Side-chain swaps in a nanobody against a tetratricopeptide repeat protein

The target was a tetratricopeptide repeat protein from Nostocales.

Target sequence: MKCPVCGAVYRPPKGSIESPLFSTASSSPSCRRCKADLSDLVRLHDQAIWYHKQAVHLLAQRLYPEAAAHNDRALALYYGNADFHALAGKLSALQGEFREASSSWQQALKFDPQNAIACHCLQAMELMAKNYDT

Starting nanobody, numbered sequentially along the chain: QVQLQESGGGLVQAGGSLRLSCTTSGFTFDIYAMSWFRQAPGEEREFVGRIKVATGFTRYADSVKGRFTISRDNAKNTFYLQMNSLKTEDTAVYYCAAGKDRKKYDYWGQGTQVTVSS

Co-folded model of the target and the binder:
């Protein structure tokens, strides 16, 4: 993620990212370049992750419109997450919206060219489209 | 209360460009899409283009594809319709509309007139 004040890249510490983000007593995240307080940015990021996890749970229950609504909330809080776009594409495809699904997977690859879900889903959709035409 | 207001309409020569704005207020996270429509006198309202709010996915009518572009500025709560290579056939009242699902538009602006002269 990027600092909203100066644009410097912020990377959470390896191995403990989820735990330190919920601690308020001993740590307050700040930008390494401009020293801006990043607490609100990190909190919004954590909220986005929570909505995405709810969407994954709803997908497992085959509740596709409800899953899409939660994942859309995650995207509203953190647009630049490739996994959120990848899930949006999968949910669109499961609801029969294949042009929208392709667009979402291509957007995921713009943020992360190595996103395995987006690559796999685009390939699978292309194979399904060939079989449908025949 | 969701409210939409168009602006930026006017008179322009054929081949010219114009940018319309749709200023929004009261948008909730359950708004699925914002769309542009147009209506010439004596004609039915015509779909122009749509942007999905959560993903930015855009779709255009064939008559405007390649000439018109929808974008948004979240900081200003504004959606734009950039119209390039304008034709006299593009003369119409342009409306922005928003809805909570793919096919239903619950909220409408009052429209802005675009007139393309030869």
């Amino acid at each position: 993620m990027k600092c909203p004040v100066c644009g410097a890249v912020y990377r959470p510490p390896k191995g403990s990212i989820e735990s330190p983000l919920f601690s308020t007593a001993s740590s307050s995240p700040s930008c390494r370049r401009c020293k801006a307080d990043l607490s609100d940015l990190v909190r919004l990021h954590d909220q986005a992750i929570w909505y995405h996890k709810q969407a994954v749970h709803l997908l497992a229950q085959r509740l596709y419109p409800e899953a899409a609504a939660h994942n859309d909330r995650a995207l509203a809080l953190y647009y630049g997450n490739a996994d959120f776009h990848a899930l949006a594409g999968k949910l669109s495809a499961l609801q029969g919206e294949f042009r929208e699904a392709s667009s979402s997977w291509q957007q995921a690859l713009k943020f992360d060219p190595q996103n395995a879900i987006a690559c796999h889903c685009l390939q699978a959709m292309e194979l399904m489209a060939k079989n449908y035409d025949t | 209360q969701v409210q939409l207001q168009e602006s930026g309409g006017g008179l322009v020569q054929a081949g010219g460009s114009l940018r319309l704005s749709c200023t929004t207020s009261g948008f909730t996270f359950d708004i699925y899409a914002m769309s542009w429509f147009r209506q010439a006198p004596g004609e039915e309202r015509e779909f122009v283009g749509r942007i999905k709010v959560a993903t930015g996915f855009t779709r255009y009518a064939d008559s405007v594809k390649g000439r018109f572009t929808i974008s948004r500025d979240n900081a200003k709560n504004t959606f734009y319709l950039q119209m390039n290579s304008l034709k006299t056939e593009d003369t119409a009242v342009y409306y922005c509309a928003a809805g909570k699902d793919r096919k239903k538009y619950d909220y409408w602006g009052q429209g802005t007139q675009v007139t393309v002269s030869s």

All structures and outcomes described here came from model predictions, and none from experiment.

The first round swapped the binder's tyrosine 32 to arginine, alanine 54 to valine and phenylalanine 57 to lysine. Predicted affinity decreased. Originally, Tyr32 in CDR1 grazed target Glu100, while in CDR2 Ala54 lay against target Asp72 and Phe57 against target Arg99, Glu100 and Ser103. The variant could not be placed reliably, so no single swap could be blamed. The starting design remained the template, the best design so far.

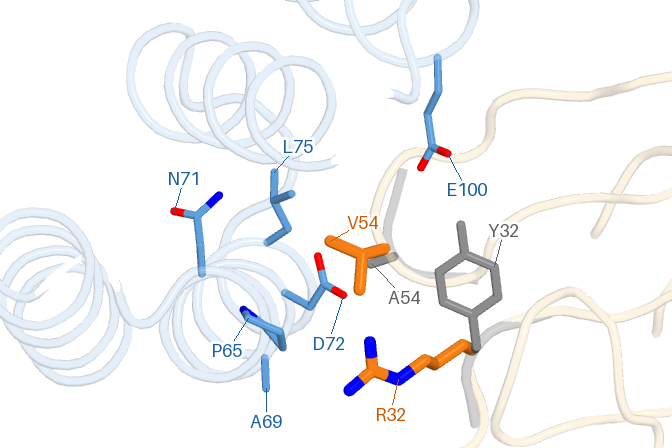
Alanine 54 to valine and tyrosine 32 to arginine, laid onto the earlier pose, with old side chains gray, new ones orange, and target residues including Asp72 and Glu100 blue. Here and below, any dashes link polar atoms that lie close in one sampled model; the description keeps to bonds found in a majority of the models.

Round two changed aspartate 101 to isoleucine in CDR3, and predicted affinity increased greatly. The aspartate had no steady partner, whereas Ile101 rested on target Pro65, a nonpolar ring that probably suited a hydrocarbon neighbor better than a charge. The pose also shifted: binder Tyr32 settled against target Ala68, Ala69 and Asp72, while binder Thr55 lost its backbone hydrogen bond to target Tyr79 and binder Arg102 its salt bridge to target Glu100. This variant became the template.

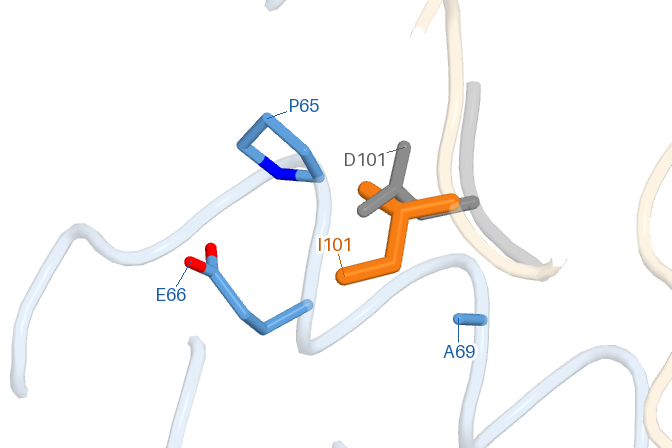
Aspartate 101 to isoleucine near target Pro65, Glu66 and Ala69, with the old binder laid onto the new pose.

Round three combined phenylalanine 57 to lysine, threonine 58 to glutamine and isoleucine 101 to methionine. The result was far inferior by the score. Binder Thr58 had made no lasting contact, so disturbed packing at 57 or 101 seemed the likelier cause, but there was no dependable pose to check.

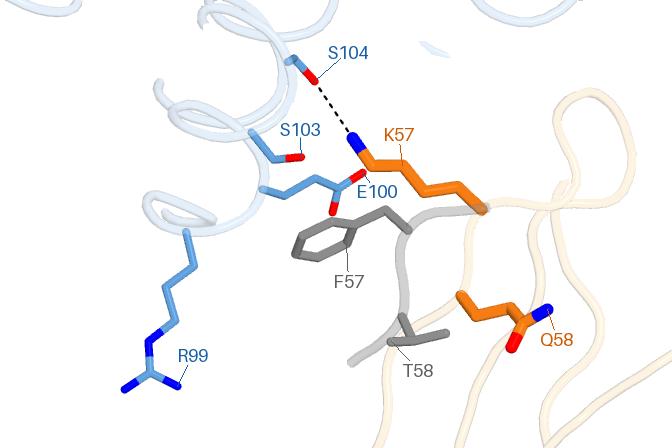
Phenylalanine 57 to lysine and threonine 58 to glutamine, near target Arg99, Glu100 and Ser103.

In round four, alanine 33 to tyrosine, lysine 52 to arginine and alanine 54 to valine were together expected to enhance affinity. In CDR2, Arg52 kept the lysine's salt bridges to target Asp72 and Glu100 and added a hydrogen bond to target Ser92, as its broad guanidinium group can serve several partners. The bulkier Val54 reached beyond target Asp72 to Leu75 and Ala76, while position 33 still had no steady contact. Binder Lys100 also met target Ala69, and binder Tyr32 left target Ala68. All three swaps entered the template, their separate contributions unresolved.

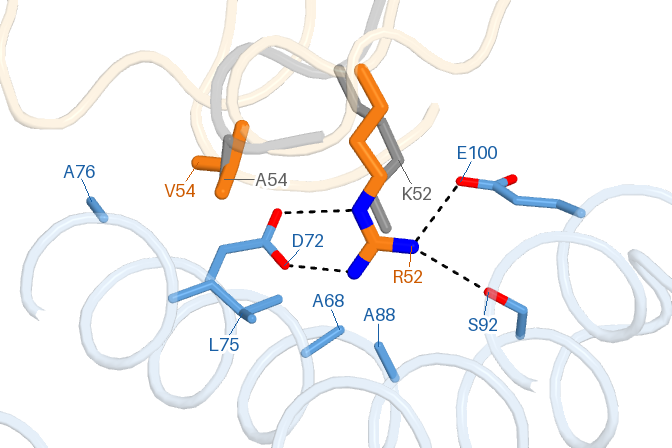
Lysine 52 to arginine and alanine 54 to valine, with target Asp72, Leu75, Ala76, Ser92 and Glu100.

Round five tried tyrosine 33 to histidine, arginine 52 to histidine and valine 54 to tyrosine. Predicted affinity decreased sharply, and no reliable pose emerged. Histidine, short and mostly neutral, probably could not replace the salt bridges of binder Arg52, and Tyr54 may have crowded the target helix.

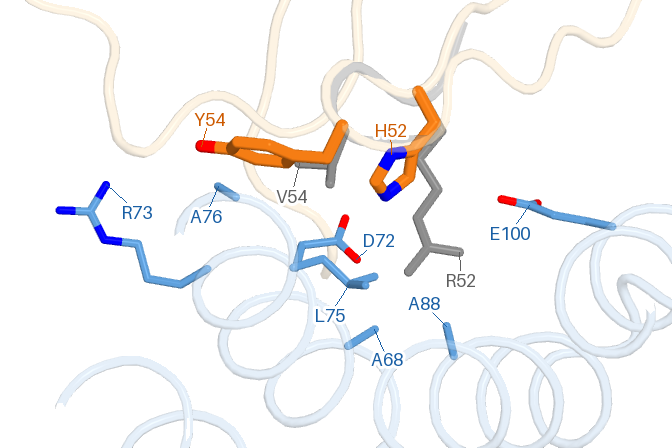
Arginine 52 to histidine and valine 54 to tyrosine, laid onto the earlier pose near target Asp72, Leu75 and Glu100.

Round six, phenylalanine 57 to aspartate alone, was expected to reduce affinity greatly. The ring had covered target Arg99, Glu100 and Ser103. The aspartate hydrogen-bonded to Ser103 but lost Arg99 and pressed a negative charge against Glu100. Repulsion and lost packing apparently outweighed the new bond.

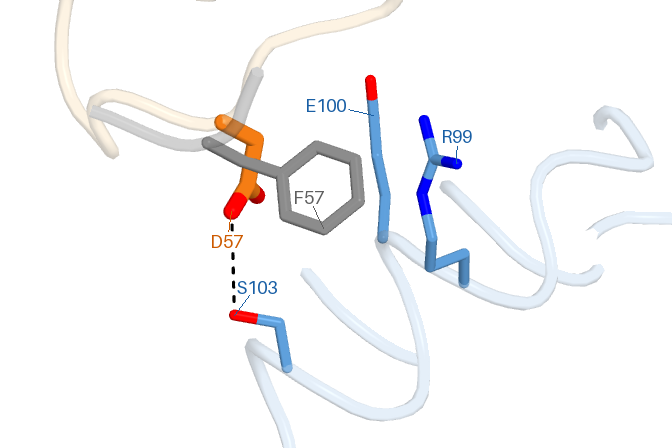
Phenylalanine 57 to aspartate beside target Arg99, Glu100 and Ser103.

Round seven swapped arginine 50 to lysine, arginine 52 to phenylalanine and isoleucine 101 to valine, and was far inferior by the score. Binder Arg50 had only brushed target Glu97, so losing the charge at 52 or trimming the contact with target Pro65 seemed more important. Without a trustworthy pose, this remained an inference.

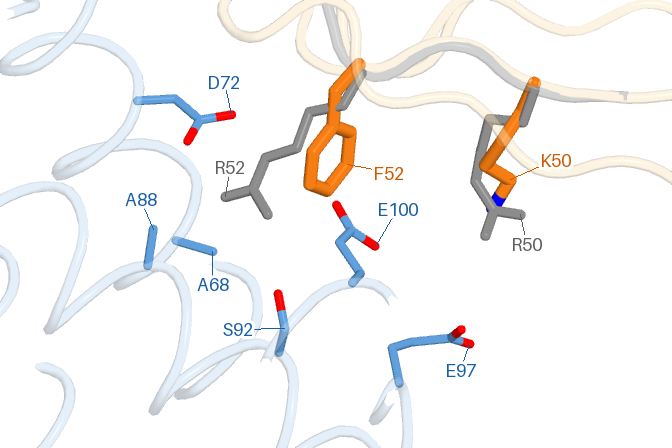
Arginine 52 to phenylalanine and arginine 50 to lysine, laid onto the earlier pose near target Asp72, Glu97 and Glu100.

With tyrosine 32 to phenylalanine in round eight, predicted affinity increased. The ring stayed against target Ala69 and Asp72 and now also met Arg73. Removing the hydroxyl may have let it sit more snugly on the helix. Phe32 joined the template.

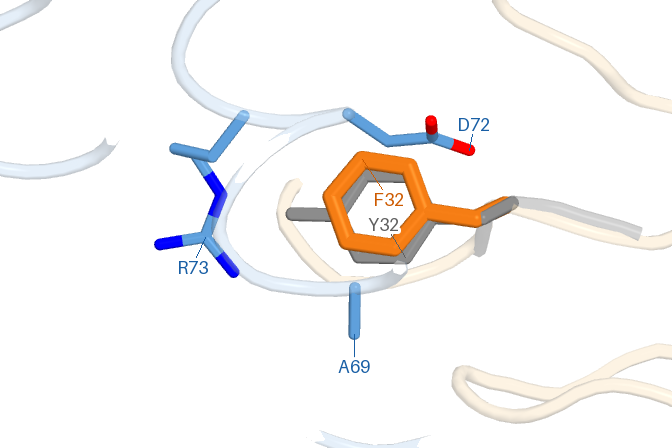
Tyrosine 32 to phenylalanine beside target Ala69, Asp72 and Arg73.

Round nine, phenylalanine 29 to aspartate in CDR1, left predicted affinity about the same. The ring had leaned on target Arg73, which the aspartate scarcely reached, suggesting that this packing mattered little. The template kept Phe29.

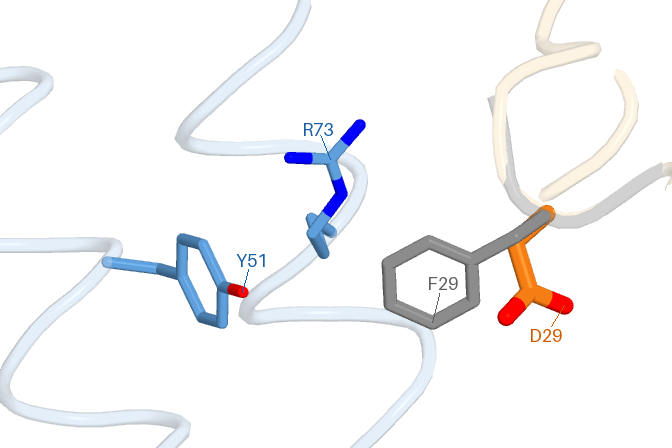
Phenylalanine 29 to aspartate, with target Tyr51 and Arg73.

Round ten changed arginine 102 to serine in CDR3 and was comparable by the score. Serine gave up a hydrogen bond to target Ser92, packing against Glu97 and a salt bridge to Glu100. Elsewhere, target Arg73 gained a backbone hydrogen bond with binder Phe29 and escaped the like charge of binder Lys100. Either these changes compensated or the arginine contributed less than its contacts implied. The swap was not kept.

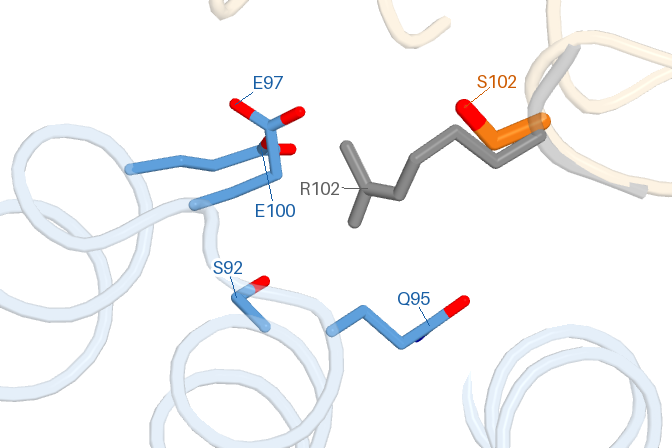
Arginine 102 to serine near target Ser92, Glu97 and Glu100.

Round eleven made aspartate 30 to histidine in CDR1, with little change in expected affinity. A salt bridge to target Arg73 dwindled to a glancing touch. Water competes for exposed charges, which may explain why the pair seemed dispensable. Asp30 stayed in the template.

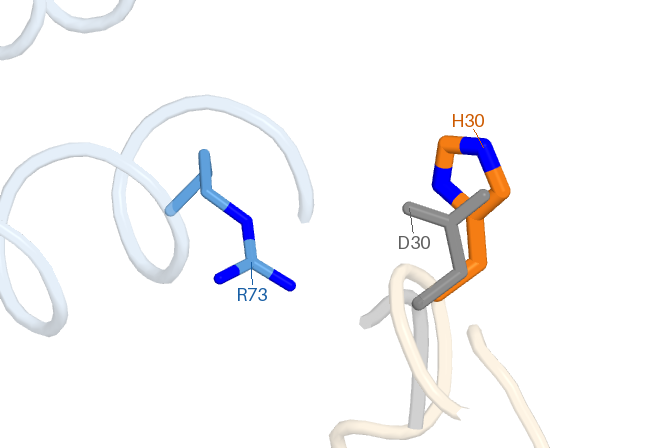
Aspartate 30 to histidine beside target Arg73.

After isoleucine 101 to tyrosine in round twelve, predicted affinity held roughly steady. Tyrosine preserved the contact with target Pro65 and added packing and a hydrogen bond to Glu66. Covering the proline appeared to be what counted, and the template retained Ile101.

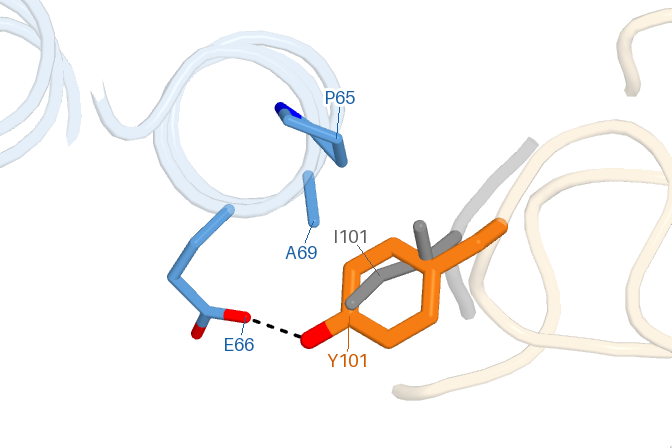
Isoleucine 101 to tyrosine near target Pro65, Glu66 and Ala69.

Round thirteen combined aspartate 30 to serine, arginine 52 to lysine and arginine 102 to serine. Predicted affinity decreased steeply. Binder Lys52 still paired with target Asp72 and Glu100, but neither 52 nor 102 now bonded to target Ser92, and the salt bridges from 30 and 102 vanished. Binder Phe32 also left target Ala69, and binder Val54 traded target Asp72 for Tyr79. Since single swaps at 30 and 102 had been tolerated, the lysine or the accumulated losses were plausibly responsible.

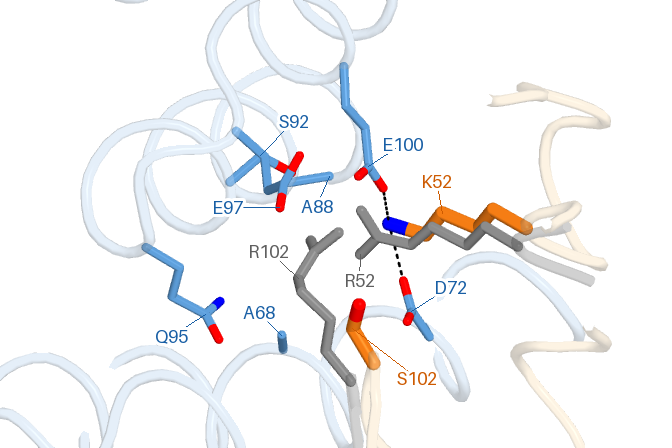
Arginine 52 to lysine and arginine 102 to serine, with target Asp72, Ser92, Glu97 and Glu100.

Round fourteen, lysine 103 to isoleucine in CDR3, was about level by the score and was not carried forward. The lysine had only skimmed target Glu97, and isoleucine found no steady partner. Binder Arg102 moved its salt bridge from target Glu100 to Glu97 and released Ser92, at no apparent net cost.

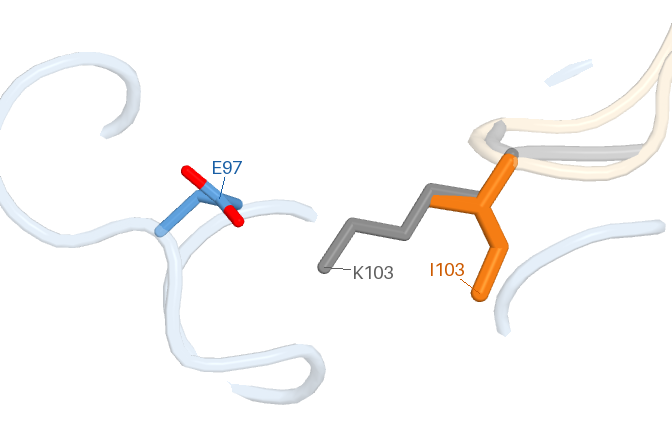
Lysine 103 to isoleucine near target Glu97.

In round fifteen, arginine 52 to tyrosine was expected to reduce affinity severely. The variant could not be placed with confidence, but this lone swap tied the loss to position 52. A neutral ring presumably could not replace a positive charge between target Asp72 and Glu100.

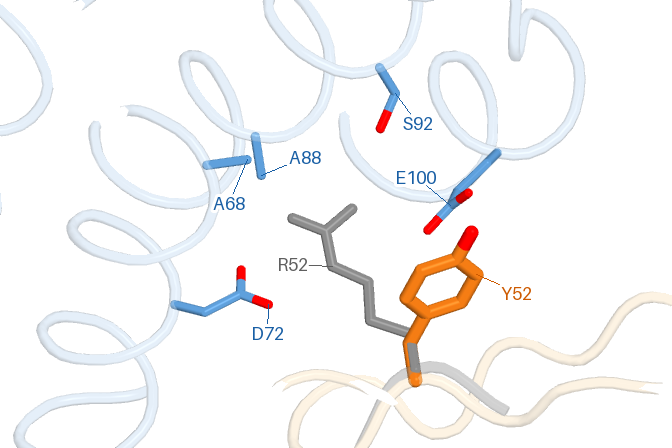
Arginine 52 to tyrosine, laid onto the earlier pose near target Asp72, Ser92 and Glu100.

The best design was the template from round eight, carrying Phe32, Tyr33, Arg52, Val54 and Ile101. It was far superior to the start by the score, and its interface was predicted with confidence.

Final sequence: QVQLQESGGGLVQAGGSLRLSCTTSGFTFDIFYMSWFRQAPGEEREFVGRIRVVTGFTRYADSVKGRFTISRDNAKNTFYLQMNSLKTEDTAVYYCAAGKIRKKYDYWGQGTQVTVSS

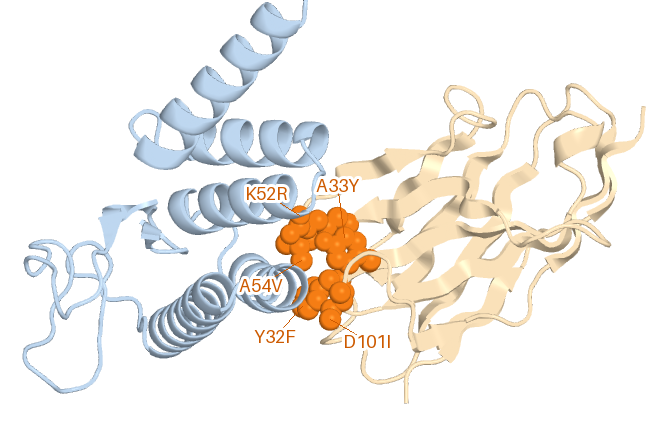
The whole final complex, with the target pale blue, the binder pale orange and side chains that differ from the start as orange spheres.

Against this target, the predictions favored a positive charge at binder position 52, preferably arginine, joining target Asp72, Ser92 and Glu100. Around it they favored packing: phenylalanine at 57 over target Arg99, Glu100 and Ser103, isoleucine or tyrosine at 101 on target Pro65, and phenylalanine at 32 along target Ala69, Asp72 and Arg73. Valine at 54 fitted beside target Leu75 and Ala76, though it was never tested alone. Binder positions 29, 30, 102 and 103 each tolerated a single swap. The predictions disfavored an aromatic ring at 52, a negative charge at 57 beside target Glu100, and stripping several polar contacts at once.